# Mutating a nanobody against worm profilin-1

The target was profilin-1 (pfn-1), an actin-binding protein from Caenorhabditis elegans: MSGWNAYIDTMTAAAPSIKRCAIVGAADGSVWARTEADNVFKASEEELKTFVALFNDVTQVPAKGADIEGVHYVVPRTEESLIFGKKENTGFFAVKTKSAVLIAVYEGPNEVAAQVRKAVESMQTYLNNAGY

The starting binder was a nanobody (VHH): QVQLQESGGGLVQPGGSLRLSCAASGFTFDDYYMYWVRQAPEKGLEWVSTISSSGSYTYYKDSVKGRFTVSRDNAKNTLYLQMNSLKPEDAAQYYCAADIYESGYYDYRGQGTQVTVSS

Co-folded model of the target and the binder:
């Protein structure tokens, strides 16, 4: 668990507009690492279990959207290993690796969103190549 | 330069129909997902519908599913929204939008077309 905090630091350094993020187990949503202190990622265990299960069939997600930290987001489309959501000037990007789901919550304009997506997808690639 | 121009709005009675069009230029239209979004007075921008670059996949907000149909004609660089069984809550300024930076957001949108639904 504590070794996973380095990956949280890497993602937040790559995209400083990330307000909160977490790495959770793909099977059960268990938290492996998250932002803490003033930027605590505050999703419940039940919410995370429901959220990671969305990756079992991403094509069904846009109809209903997704909830993270008690916030309901519109999901306008998905990709095989990517779910992203929008609510006003905020959003999230979530990507699935072999074993984990990476979740980043951010605020800002479209250029910020592009940087956040790049940061989480770069970590996704790294973790997949490392066997996770 | 990227340009999107919506048309086809107007005043209809509840239960009526409208067909919106969006003429696109300044980018390779058939490479990108296209979106319909709307904004009612004093409210935020609300996602309505998404269509994949080829038109093979369509997505709808639950409240419009079964009533609205998104389509595109890539040969004419045009996006459409067929709106049937219109309700007062559908009244809004409608915009087509593109995600050209592939950020997952609506990077560009036109000036919009007004849809008004009144009894």
């Amino acid at each position: 668990m504590s070794g996973w905090n380095a990956y949280i630091d890497t993602m937040t350094a790559a995209a400083p507009s990330i307000k909160r993020c977490a790495i959770v187990g793909a099977a059960d949503g268990s938290v492996w690492a998250r932002t803490e202190a003033d930027n605590v990622f505050k999703a419940s265990e039940e919410e995370l279990k429901t959220f990671v299960a969305l990756f079992n069939d991403v094509t069904q997600v846009p109809a209903k959207g997704a909830d993270i930290e008690g916030v309901h987001y519109v999901v306008p489309r998905t990709e095989e290993s990517l779910i992203f959501g929008k609510k006003e000037n905020t959003g999230f990007f979530a990507v699935k690796t072999k074993s984990a789901v990476l979740i980043a919550v951010y605020e800002g304009p479209n250029e910020v969103a592009a940087q956040v997506r790049k940061a989480v997808e770069s970590m996704q690639t790294y973790l997949n190549n490392a066997g996770y | 330069q990227v340009q999107l121009q919506e048309s086809g709005g107007g005043l209809v009675q509840p239960g009526g129909s409208l067909r919106l069009s969006c003429a696109a230029s300044g980018f390779t239209f058939d490479d990108y997902y296209m979106y319909w979004v709307r904004q009612a007075p004093e409210k935020g921008l609300e996602w309505v519908s998404t269509i994949s670059s080829s038109g093979s996949y369509t997505y709808y907000k639950d409240s419009v599913k079964g009533r609205f149909t998104v389509s595109r004609d890539n040969a004419k660089n045009t996006l459409y929204l067929q709106m049937n069984s219109l309700k007062p809550e559908d009244a809004a300024q409608y915009y087509c939008a593109a995600d050209i930076y592939e950020s997952g957001y609506y990077d560009y949108r036109g000036q919009g077309t007004q849809v008004t639904v009144s009894s």

The site on profilin included a loop from V75 to T78, strand residues such as V74, F84, K86 and F93, and helical stretches around P62 and from N110 to R117. Numbering runs sequentially along each chain and follows no antibody scheme. Every structure and binding verdict here came from a computed interface, not a measurement.

Each mutant was made from the best design so far, called the reference, and compared with it. The first reference was the starting nanobody, which could not be placed reliably on the target.

1. The first mutant combined T50Y in the binder's CDR2 loop with E102W in CDR3. Neither original residue had dependable contacts. It scored as poorly as the reference and was dropped. Adding two large aromatic side chains left the placement just as uncertain.

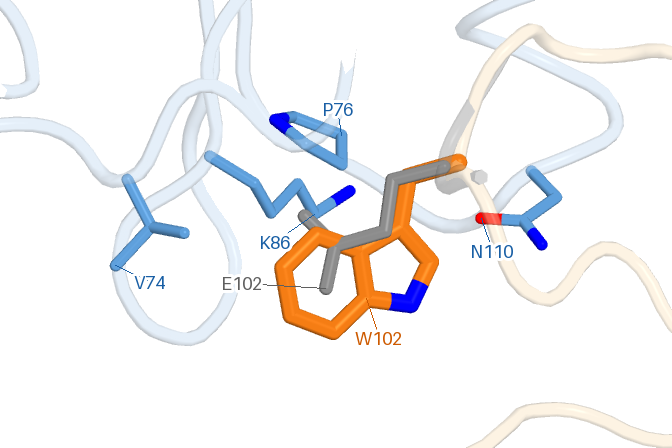
Binder mutation E102W near target V74, P76, K86 and N110, with the old binder laid onto the new pose, the old side chain gray, the new one orange and target residues blue. In every panel, a dashed line is a polar contact in that particular model; the text follows the consensus of the predictions, so the two can differ.

2. Next came Y33E in CDR1 and Y106P in CDR3, replacing two binder tyrosines with no established partners. Predicted binding was no better, and the starting design remained the reference. Again there was no trustworthy pose to interpret.

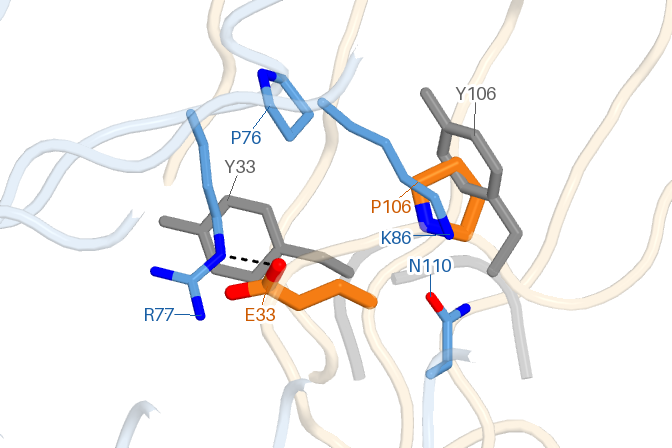
Binder mutations Y106P and Y33E, with target P76, R77, K86 and N110.

3. Y106P was then paired with the framework mutation K61A, at another position without known contacts. This mutant scored far above the reference and replaced it. A defined pose appeared, in which the backbone of binder P106 hydrogen-bonded to target N110, while A61 had no consistent partner. Proline restricts the backbone and may have held CDR3 in a useful shape. It had not been enough alongside Y33E, however, and neither mutation here was tested alone.

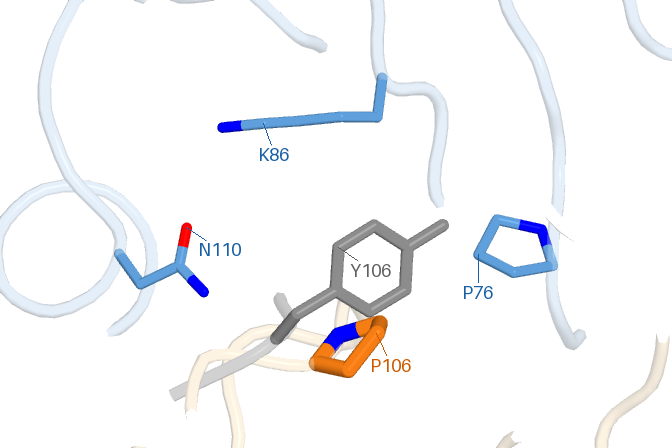
Binder mutation Y106P beside target P76, K86 and N110.

4. T50L changed a binder threonine that hydrogen-bonded to the backbone of target P76. Predicted binding was far weaker, and the reference stayed. The nanobody no longer had a reliable placement. Leucine is larger and has no hydroxyl, so it probably both removed the bond and crowded the target loop.

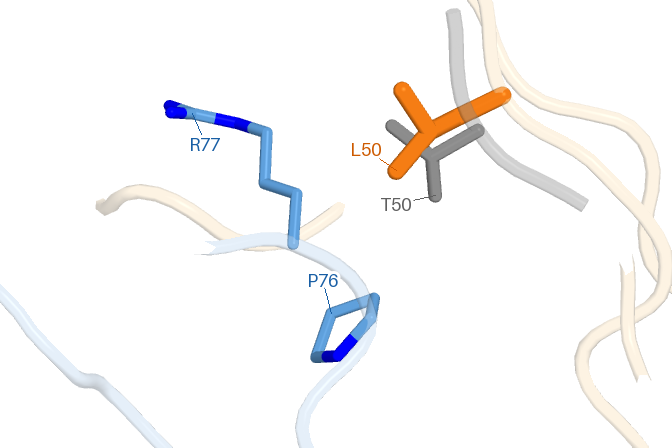
Binder mutation T50L next to target P76 and R77.

5. This mutant carried Y33H, A61K and Y105F. In the reference, binder Y33 rested against target R77, A61 had no regular contact, and Y105 lay against target P76 and K86 with a backbone hydrogen bond to N110. The combination scored below the reference and was discarded. It bound in a different modelled pose: H33 grazed target G3, K61 formed a salt bridge with target D28, and F105 met target W4, Y7, A130 and Y132. With the whole binder relocated, the result said little about any single mutation at the original site.

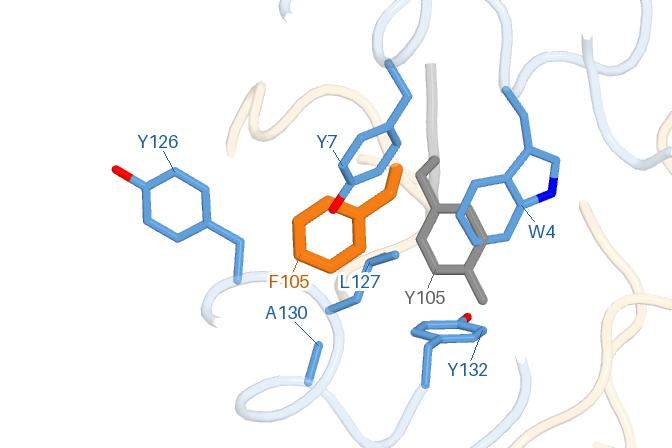
Binder mutation Y105F among target W4, Y7, A130 and Y132, with the old binder overlaid on the new pose.

6. A61K was tried with S103F in CDR3. Binder A61 had no lasting partner, whereas S103 sat against target N110 and A113. The pair fell far below the reference and was not kept. No dependable pose remained. A phenyl ring may not have fitted where serine approached the helix, though the lysine could also have contributed.

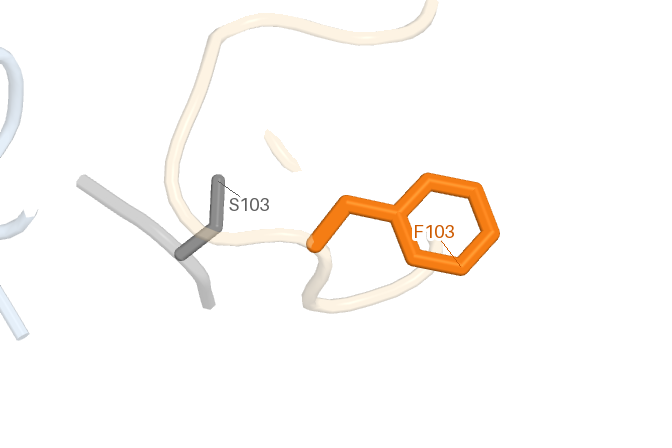
Binder mutation S103F, with the old binder laid onto the new pose and no target residue near enough to draw.

7. Y105F was made alone, removing the hydroxyl from the binder tyrosine that touched target P76 and K86 and bonded through its backbone to N110. Predicted binding grew stronger, and the new reference carried K61A, Y105F and Y106P. F105 nestled among target P76, F84, G85, K86, F93 and A113. Without a polar tip to satisfy, the ring probably settled more easily into this largely nonpolar patch. The backbone hydrogen bond to target R117 passed from binder E102 to S103, while binder Y59 lost its bond to target T78 and Y101 its packing against target N110.

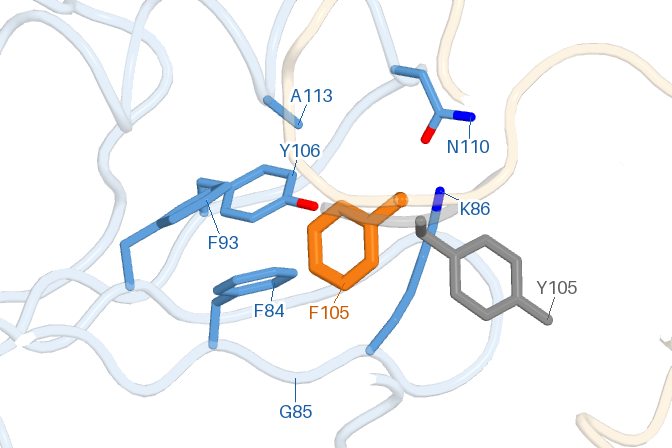
Binder mutation Y105F with target F84, G85, K86, F93 and A113.

8. G104E came together with the reversal F105Y. Binder G104 had only brushed target P76, R77, F84 and R117, while F105 occupied the patch around target F84 and F93. The mutant scored far below the reference, which was retained. Its pose was uncertain. Since it differed from mutant 3 only by G104E, glutamate was the likely cause of that uncertainty, perhaps because the space around the glycine could not take a long, charged side chain.

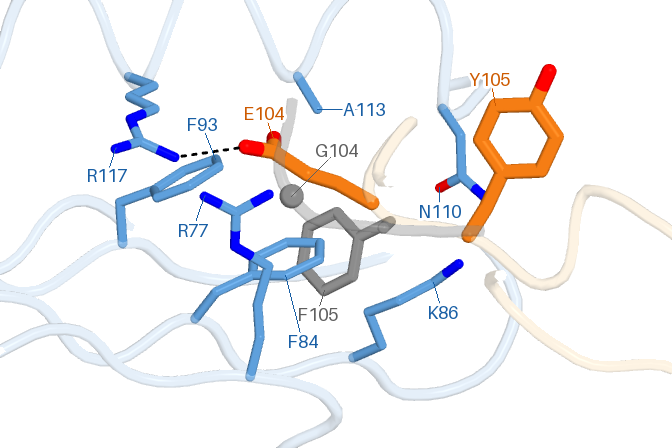
Binder mutations F105Y and G104E, with target R77, F84, K86, F93 and R117.

9. A61K, Y101F and F105Y were combined. Binder A61 had no steady contact, Y101 lay against target E111 and hydrogen-bonded to it, and F105 sat by target F84 and F93. Much weaker predicted binding ruled this mutant out. It could not be positioned with confidence. Removing a hydroxyl near the glutamate and restoring one at the nonpolar patch may both have hurt, but their effects could not be separated from that of A61K.

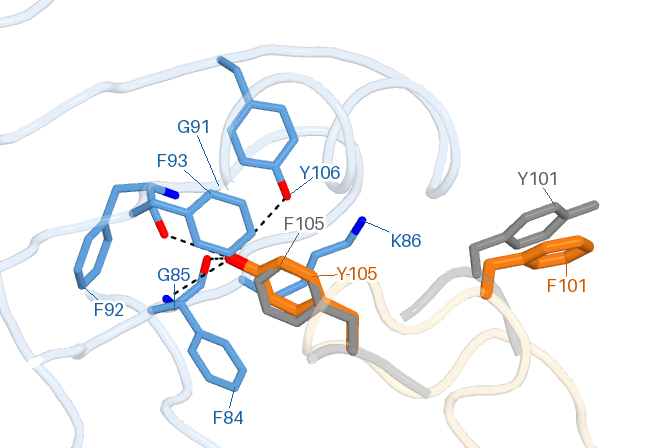
Binder mutations F105Y and Y101F, with target F84, G85, K86, F92 and F93.

10. Y57K in CDR2 was paired with A61K. Neither old residue touched the target consistently. The mutant scored above the reference and took its place, returning position 61 to its original lysine. Binder K61 made only glancing contact with target A63, and K57 had no stable partner, so these contacts did not explain the gain.

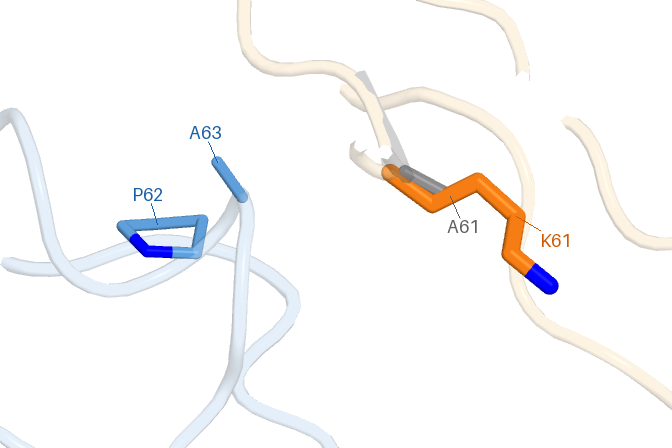
Binder mutation A61K near target P62 and A63.

11. D30S in CDR1 and the reversal K57Y altered two binder residues with no persistent target contacts. Predicted binding dropped sharply, and the reference held. The new residues found no regular partners either, but the pose shifted and binder P106 lost its backbone bond to target N110. The effect appeared indirect and could have come from either mutation.

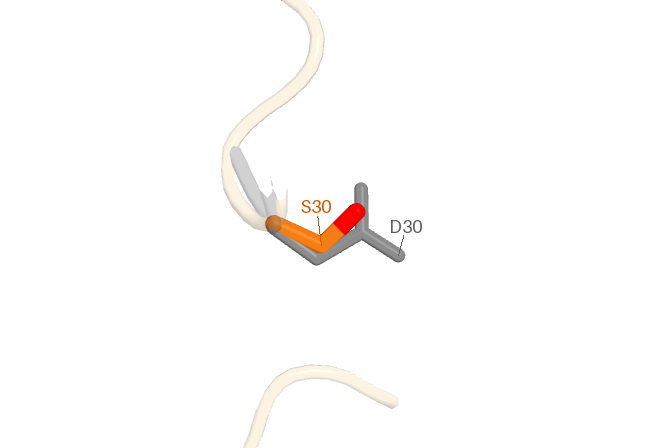
Binder mutation D30S, with the old binder superposed on the new pose and no target residue within drawing range.

12. T50V was combined with K57Y. Binder T50 had bonded to the backbone of target P76 and leaned on R77, while K57 had no fixed partner. This mutant landed far below the reference and was set aside. In a shifted pose, V50 still met target R77 and Y57 skimmed it, but binder Y35 lost its packing on target P76, and Y59 its packing on R77. Valine resembles threonine in shape but lacks the hydroxyl. As with T50L, the missing hydrogen bond was a plausible cause, although K57Y clouded the comparison.

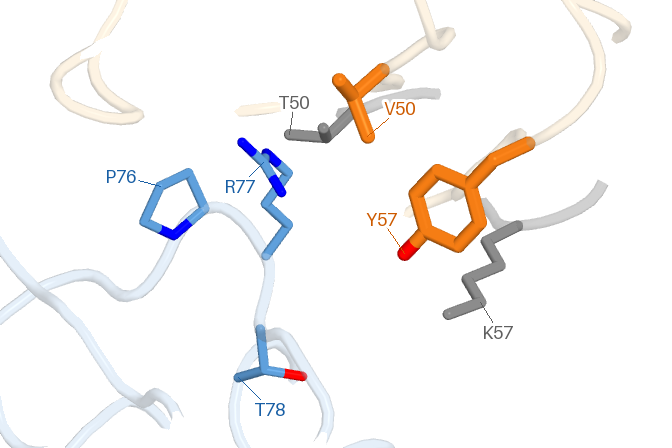
Binder mutations T50V and K57Y, with target P76, R77 and T78.

13. Y33Q replaced the binder tyrosine that lay against target R77. Predicted binding was far weaker, leaving the reference unchanged. This single mutation was enough to erase the defined pose. An aromatic ring offers a broad face to arginine's flat, charged end, and flexible glutamine probably could not supply that support.

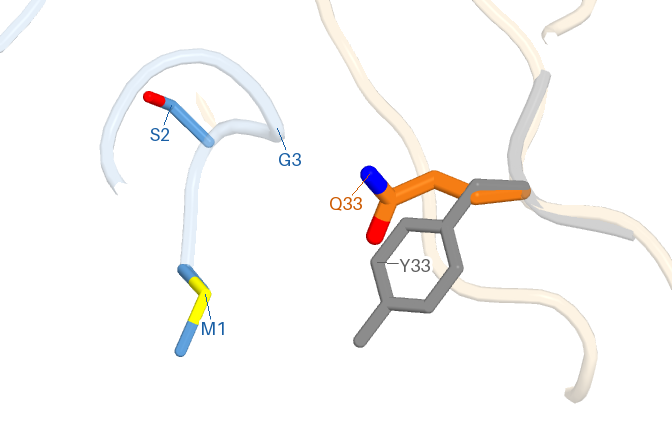
Binder mutation Y33Q with target M1, S2 and G3, the old binder laid onto the new pose.

14. K57Y was paired with I100R in CDR3, both at binder positions without sustained target contact. The mutant scored far below the reference and was rejected. Neither new side chain engaged the target steadily, yet the pose moved. Binder Y33 and Y35 lost their hold on the target's P76 and R77 loop, while framework L45 met target R77 and W47 met R77 and E79. Arginine may have disturbed CDR3, but every mutant that undid Y57K fared far worse, so that shared reversal was also suspect.

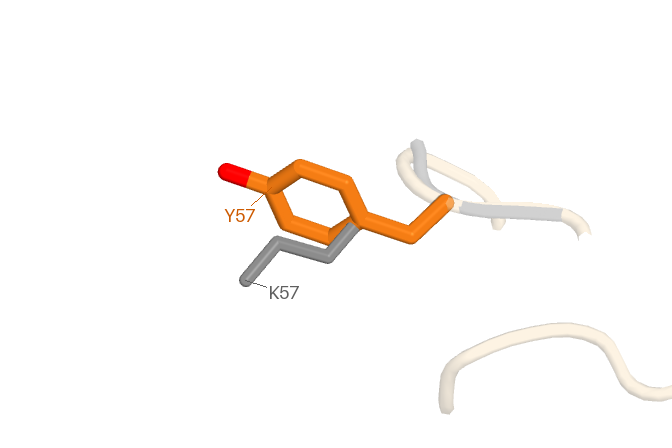
Binder mutation K57Y, with the old binder overlaid on the new pose and no target residue close enough to show.

The best design was mutant 10, which differed from the start by Y57K, Y105F and Y106P: QVQLQESGGGLVQPGGSLRLSCAASGFTFDDYYMYWVRQAPEKGLEWVSTISSSGSKTYYKDSVKGRFTVSRDNAKNTLYLQMNSLKPEDAAQYYCAADIYESGFPDYRGQGTQVTVSS

Its predicted binding was far stronger than the starting nanobody's, and its interface was modelled with confidence.

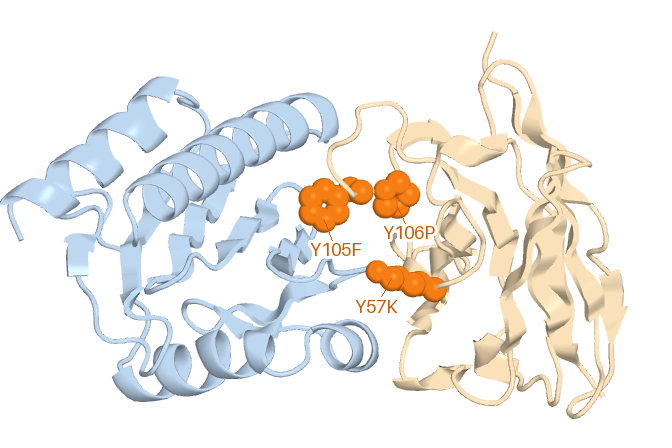
The whole final complex, with the target pale blue, the binder pale orange and the side chains that differ from the start as orange spheres.

The predictions favored a binder that surrounded target P76 and R77 with aromatic and polar groups. Binder Y33, Y35 and Y59 lay against the arginine, D99 formed a salt bridge with it, and the small, hydroxyl-bearing T50 bonded to the proline's backbone. Nearby, binder W47 covered target P62, V74 and P76, and binder D62 paired with target K64.

In CDR3, they favored phenylalanine at 105 for the patch around target F84 and F93, and a tyrosine at 101 to bond with target E111. The best design kept small residues at 103 and 104, with backbone bonds from S103 to target R117 and from P106 to target N110. Lysine at binder position 57 looked worth keeping alongside K61, though it was never isolated and its role was unexplained. The clearest changes to avoid were giving up the aromatic ring at 33, putting a nonpolar side chain at 50 and placing glutamate at 104. Bulk at 103 and loss of the hydroxyl at 101 were also disfavored, but were tested only alongside other mutations.